The target was the LPS export ABC transporter periplasmic protein LptC, from Bacteroidales.

Target sequence: MGGMTRLLHILLAWALLSTAVACKDEVKSVVKHPTDPEKVPTMLTRNVQTVISDSGHTRYRITTPLWCMYEEARQPHWTFPKGVTAQELDDNYKTVSTIKCDSAYFDKMQQLWTLTGNVRITNEQGDAISTNELFWNQAVHKLYSESFIHIEKQGRVIEGYGYESNEKLTTYTLRQVEAIFPIDENRMPHP

Starting minibinder sequence: MRILEELGYIELRRDDDEVEINGVRYRLLSVKFIDNDDDDVFTVILYIERDGKEYEFPFEARLRR

Backbone model:
Amino acid sequence: MGGMTRLLHILLAWALLSTAVACKDEVKSVVKHPTDPEKVPTMLTRNVQTVISDSGHTRYRITTPLWCMYEEARQPHWTFPKGVTAQELDDNYKTVSTIKCDSAYFDKMQQLWTLTGNVRITNEQGDAISTNELFWNQAVHKLYSESFIHIEKQGRVIEGYGYESNEKLTTYTLRQVEAIFPIDENRMPHP
Amino acid sequence: MRILEELGYIELRRDDDEVEINGVRYRLLSVKFIDNDDDDVFTVILYIERDGKEYEFPFEARLRR
């Protein structure tokens, strides 16, 4: 009884010690975490100029000092913390419109741009839009803002809040508007 | 909104969310601008409200001198 029982206790003690050492190694491996995908971009590119296509038809030239790509974030996105210029190009690679801003955020899943700081849009018709914040939803081809917006179209200056338009700037609404525009000799509207 | 017929222009002001049409005052909800094929003409649509009912008031504006 005594000699065999003591040997069994010694063997159980060694077995328990061996498992503790093995667990120690696994814990060290688990405690070491990878780079946080919400805070560290998967790709960072400096001084970029590139041309991209929307569905193979519309071409955009993107110019930026810094392009940060968060492809492994919970919502995959891009940031442009030092600004971006986006130019819409025709079939001859001629610029037909330009968007500039101090900072941009692109949500890849929503196809939604958030443009911030000295946002300016110009086109070849001489139209200009200025605001401090502008949303561009590429999926539905809409621009909108709740910030103050200044619109210059040939012969018109329109300002206000609650802006929404198409990408061509040919149809747009404002909820709080300031504008003055001449009417012809017909004096529309009449009572 | 003010319609200044004697001066030949329409003025919209941010601090004035009312418009008078045919002697009736409406609340101005929003304004839509639509470009026309004629560069001197554009369509304006006033979205207006009175007593919980919404209306549209479209008109054409001619830019001129």

Every structure and binding effect described here was computed, and none was measured.

The first mutant was L12V+I34M. Binder L12, on strand 2, lay against target V177 and made a backbone hydrogen bond with A179, while binder I34 only grazed target T170 and T171. The pair was predicted to destabilize the complex severely, so the starting sequence remained the working design. Both new residues kept those contacts, but binder R14 and F33 lost touch with target V177, and binder K32 with target T171. The damage may have been indirect, through loosened packing nearby.

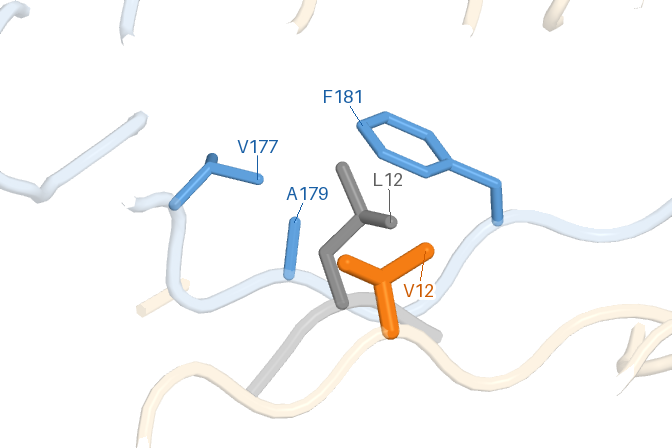
L12V beside target V177, A179 and F181, with the old side chain in gray, the new one in orange and target residues in blue. In every panel, a dashed line is a polar contact in that particular model; only those that persist from model to model count as bonds in the text.

F33M replaced a strand 4 ring that rested against target I158, Y172, V177 and F181. The predicted effect was neutral, and the replacement was not kept. Methionine held all those partners except V177 and preserved the backbone bond to Y172, so a flexible hydrophobic side chain could apparently do much of the ring's job.

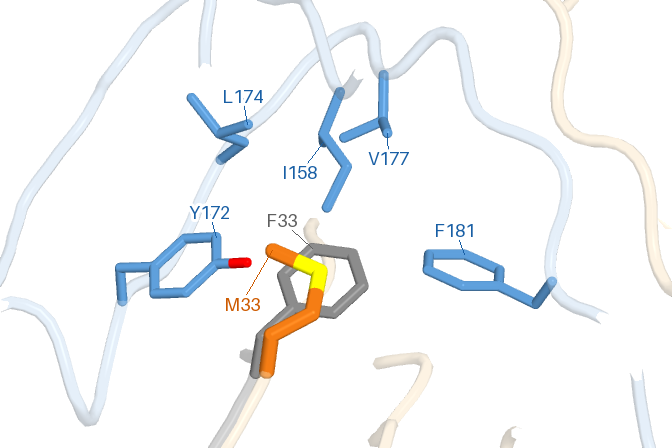
F33M among target I158, Y172, L174, V177 and F181.

In K32I+R62Y, the old lysine had touched target T171, and the arginine had formed a salt bridge with target D184. This mutant was a poorer predicted binder than the working design. The isoleucine contacted target T173 instead, while the tyrosine lay against target I183, D184 and R187 and hydrogen bonded to R187 and, through its backbone, P182. These gains apparently did not make up for losing one or both basic side chains.

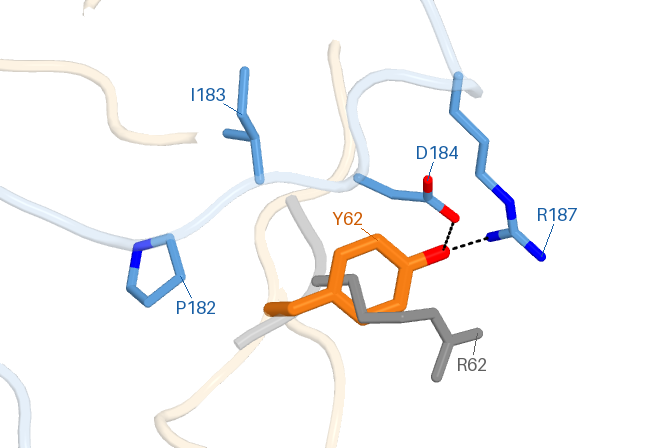
R62Y with target P182, I183, D184 and R187.

L12F+V31F enlarged two binder residues that both touched target V177 and whose backbones bonded to target A179 and L174, respectively. The predicted effect was strongly negative. The binder could not be placed reliably on the target, leaving no new contacts to inspect. Two rings directed at the same valine may have crowded the paired strands.

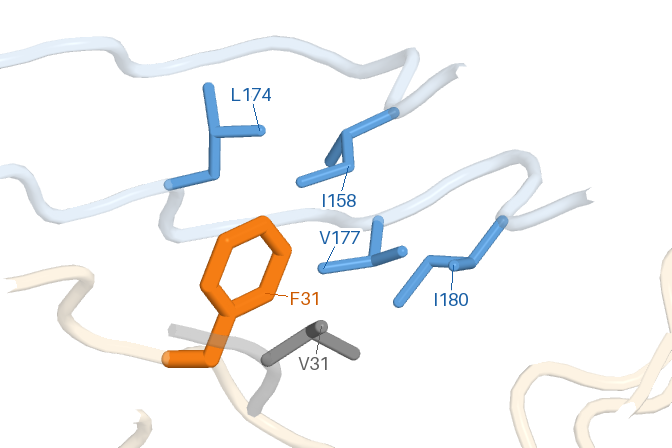
V31F with target I158, L174, V177 and I180.

K32E+E60K reversed two charges, at the lysine beside target T171 and at a strand 6 glutamate with no consistent target partner. Together they were predicted to destabilize the complex. The new glutamate hydrogen bonded to target T171 and touched T173, while the new lysine merely brushed target D184 and R187. These contacts did not explain the decline.

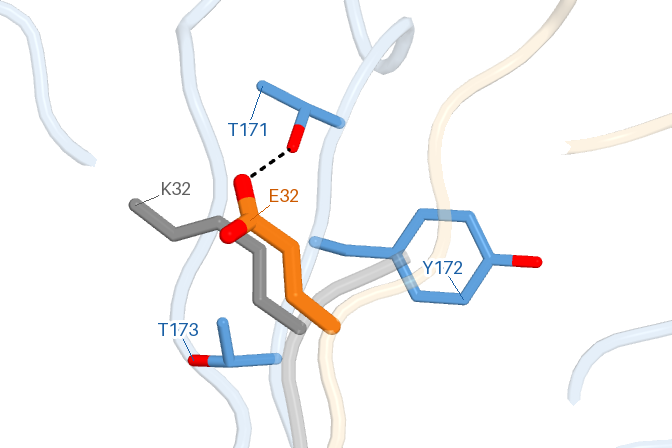
K32E next to target T171, Y172 and T173.

E5R+V31I altered a loop glutamate that skimmed target P189 and P191, along with the strand 4 valine against target V177. The result was a far poorer predicted binder, with no dependable bound arrangement. The valine's site might have little room for even one more carbon, though the charge reversal could equally have been responsible.

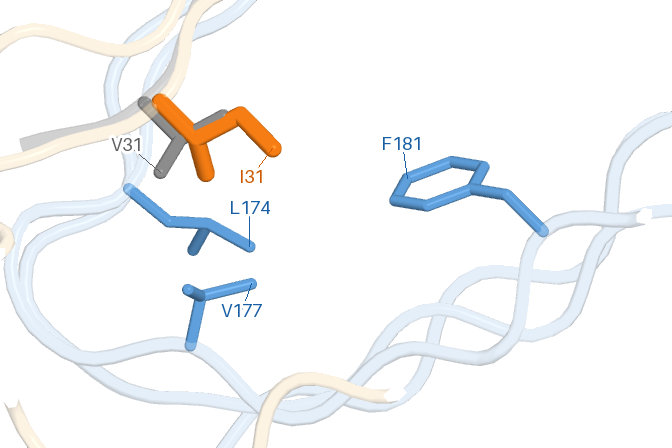
V31I with target L174, V177 and F181.

E11D+L12P changed neighbors on strand 2. The glutamate had lightly touched target A179 and I180, and the leucine had met target V177 and bonded to the A179 backbone. The predicted effect was negative. The binder shifted, the aspartate found no lasting partner, and the proline only grazed target E178 and A179. Backbone bonds from binder G8 and I10 to target I183 and F181 also vanished. Proline has no amide hydrogen and fits poorly in a sheet, so it probably unzipped the strand pairing.

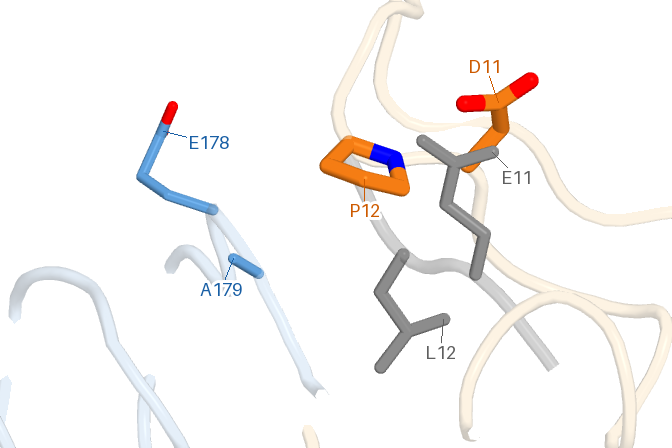
E11D+L12P near target E178 and A179, with the old binder superimposed on the new pose.

In N22F+F59L, the loop asparagine had rested on target P191, and the strand 6 phenylalanine on target F181 and P189. Predicted stability was essentially unchanged, and the working design stood. Binder F22 added target H190, while binder L59 kept target F181 and traded P189 for I183, plausibly an even exchange of hydrophobic contacts.

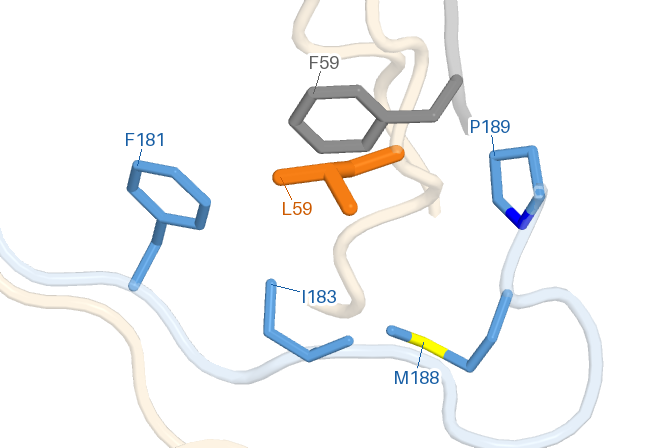
F59L among target F181, I183, M188 and P189.

I34Y+L63F put rings in place of the isoleucine near target T170 and T171 and a loop leucine that leaned on target R156. This combination was predicted to destabilize the complex greatly. The tyrosine settled against target T171, and the phenylalanine contacted target Q154 instead of R156. A large nonpolar ring may have suited that polar patch badly, but neither replacement was tested alone.

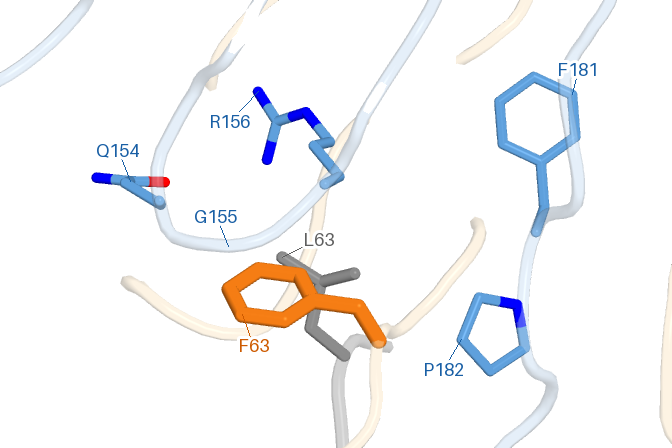
L63F with target Q154, G155, R156, F181 and P182.

F57M+R62H replaced two strand 6 residues, the ring against target P189 and the arginine paired with target D184. The mutant was neither a better nor a poorer predicted binder and was set aside. Methionine reached target P189 and P191, while histidine gave up the salt bridge and made a backbone bond to target P182. The bridge therefore seemed dispensable, or at least readily compensated.

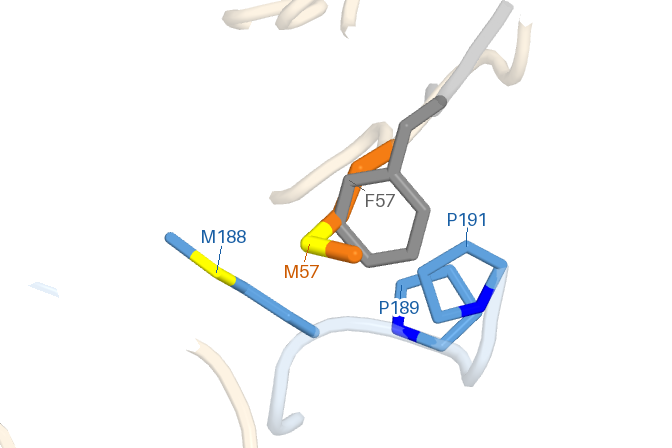
F57M beside target M188, P189 and P191.

V31A+I34V trimmed two strand 4 side chains, the valine touching target V177 and the isoleucine at the edge of target T170 and T171. The pair had a negative predicted effect. Alanine kept the backbone bond to target L174 but no longer reached V177, whereas binder V34 behaved much like its predecessor. The lost hydrophobic contact was the likelier cause.

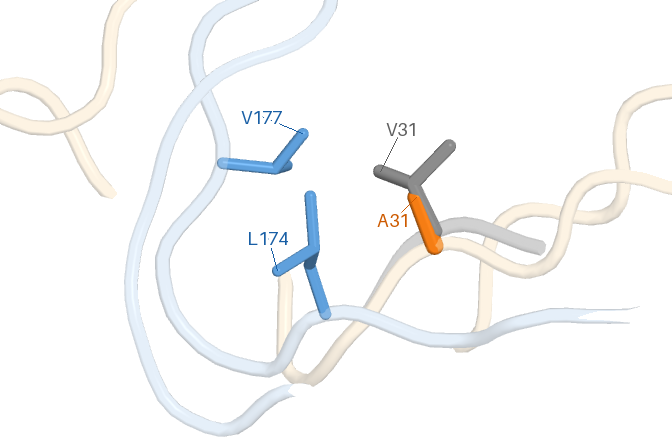
V31A with target L174 and V177.

L29Q changed a strand 4 leucine that made only glancing contact with target R175. It was predicted to leave the complex about as stable as before and was not retained. Glutamine was just as peripheral, which suggested that this position contributed little to the interface.

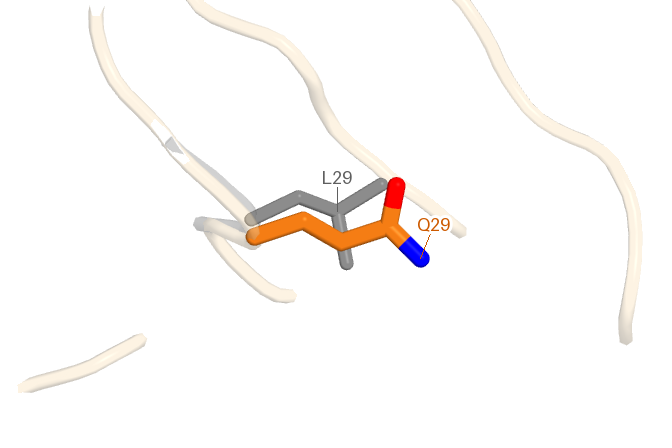
L29Q, with no target residue near enough to be drawn.

In G8E+K32N, the strand 2 glycine had made a backbone bond to target I183, and the lysine had lain against target T171. This was a much poorer predicted binder. The glutamate kept the backbone bond but sat close to target E185, while the asparagine hydrogen bonded to target T171, T173 and the Y172 backbone. Repulsion between the glutamates may have outweighed those bonds, although losing the lysine could also have mattered.

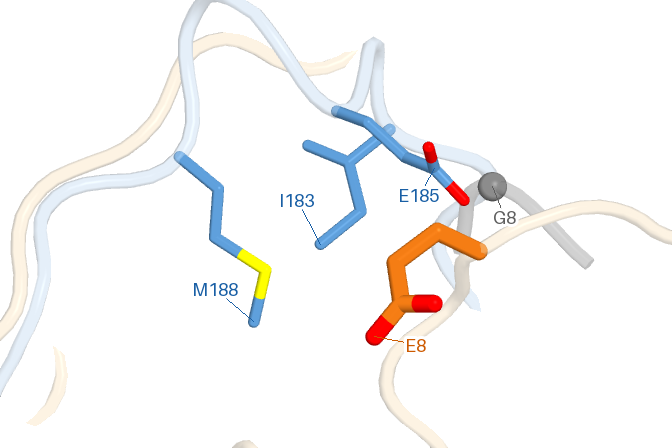
G8E near target I183, E185 and M188.

L63N made a polar residue of the loop leucine lying against target R156. It was predicted to stabilize the complex, and this mutant became the working design. Asparagine hydrogen bonded to target Q154 and R156. On either side, binder R62 gained packing and a backbone bond with target P182, and binder R64 met target G155. That backbone bond had also appeared in mutants that brought no gain, so the benefit more likely came from matching an amide to polar partners that leucine could not bond with.

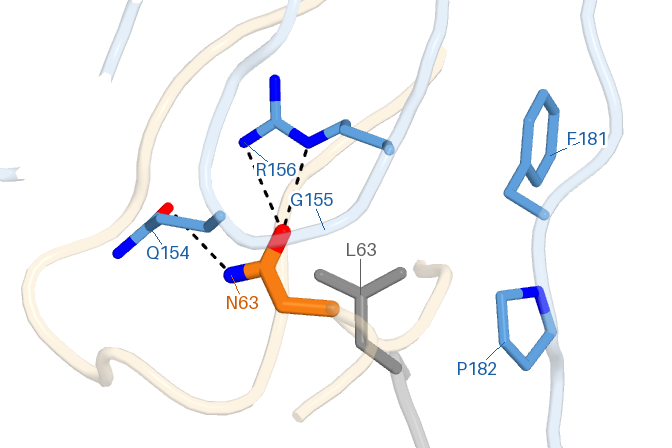
L63N with target Q154, G155, R156, F181 and P182.

Y9S+R14Y was made on this background. Binder Y9 had covered target I180, F181 and P182. Binder R14 had touched target F148 and Y161, bonded to the V177 backbone and formed a salt bridge with E178. The predicted effect was negative. Serine hardly reached its neighbors, and the new tyrosine contacted target G160, Q176, V177 and E178 without the salt bridge or backbone bond. Either set of losses could have accounted for the result.

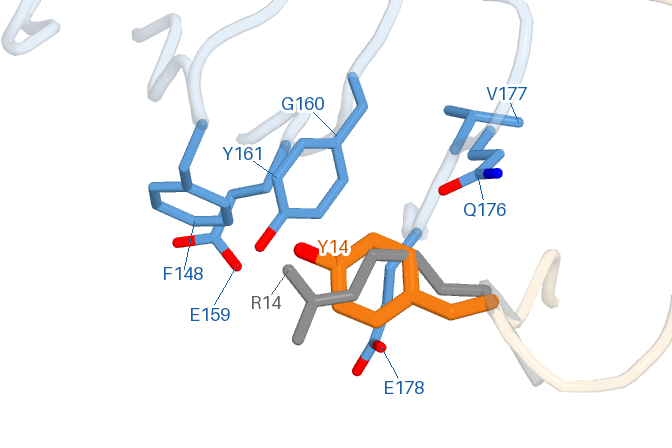
R14Y amid target F148, G160, Y161, Q176, V177 and E178.

In I10A+R64N, the strand 2 isoleucine had touched target F181 and I183 and bonded to the F181 backbone. The loop arginine had touched target G155 and P182 and bonded to the Q154 backbone. The mutant was a better predicted binder, and both replacements joined L63N in the working design. All those contacts survived, and the asparagine added a hydrogen bond to the backbone of target G155. That bond may have secured the loop, or alanine may have eased the fit of the strands, but their effects could not be separated.

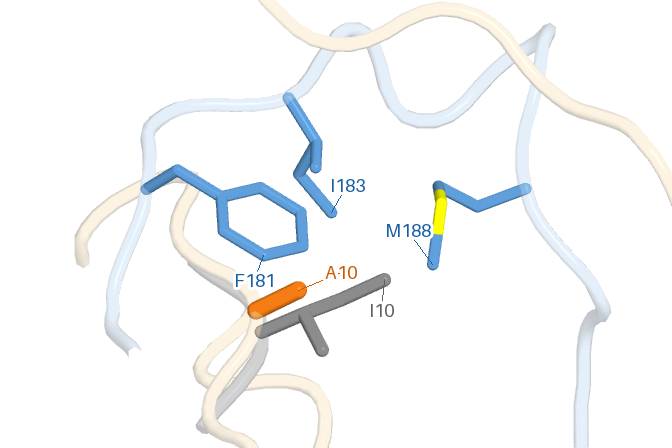
I10A beside target F181, I183 and M188.

F57Q exchanged the ring against target P189 for an amide. The predicted effect was negligible, so phenylalanine stayed. Glutamine still lay against P189, as methionine had, suggesting that this contact did not need an aromatic ring.

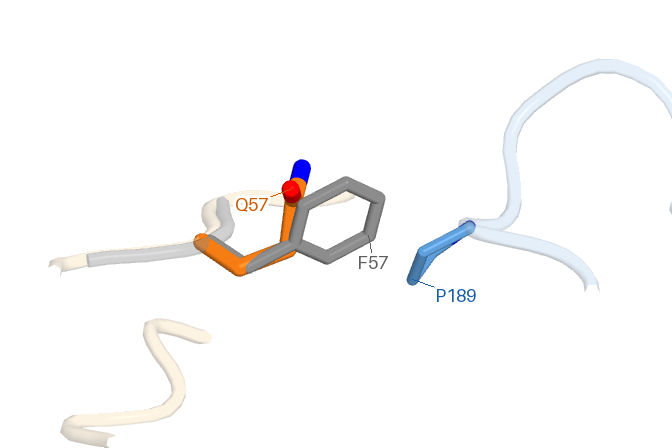
F57Q next to target P189.

The best design overall was the starting minibinder with I10A+L63N+R64N, a better predicted binder whose interface was modelled with confidence.

Final sequence: MRILEELGYAELRRDDDEVEINGVRYRLLSVKFIDNDDDDVFTVILYIERDGKEYEFPFEARNNR

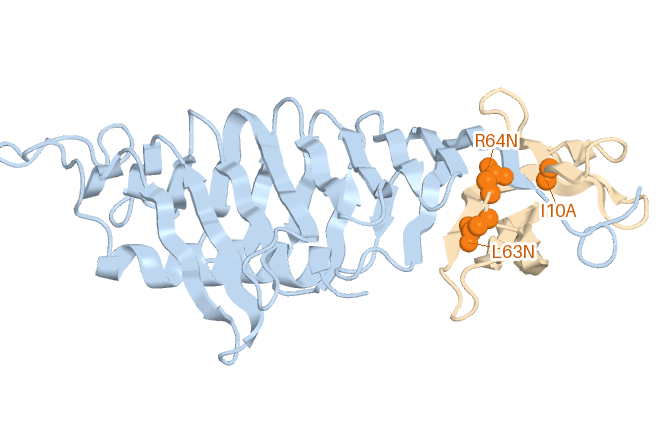
The final complex, with the target in pale blue, the binder in pale orange and the side chains of I10A+L63N+R64N as orange spheres.

Taken together, the predictions favored a binder that paired its backbone with the target along two stretches. Binder positions 8, 10, 12 and 14 bonded to target I183, F181, A179 and V177, and positions 31, 33 and 35 to target L174, Y172 and T170. Hydrophobic side chains filled in around them, with binder L12, V31 and F33 at target V177, and binder Y9, F42, V44, F59 and A61 at target F181. Leucine at 12 and valine at 31 looked best left alone, although every replacement there came with a second change. Alanine sufficed at 10, and the models tolerated methionine at 33, leucine at 59, and methionine or glutamine at 57.

Around that core, the favored design matched polarity and charge. Binder R14 paired with target E178, the never varied binder D35 paired with target K153 and R156, and asparagines at 63 and 64 hydrogen bonded to the target turn from Q154 to R156, with the clearest evidence at 63. Judging from double mutants, the predictions argued against proline in a pairing strand, rings at 12, 31 or 63, an acid at 8 beside target E185, and giving up binder Y9, R14 or K32.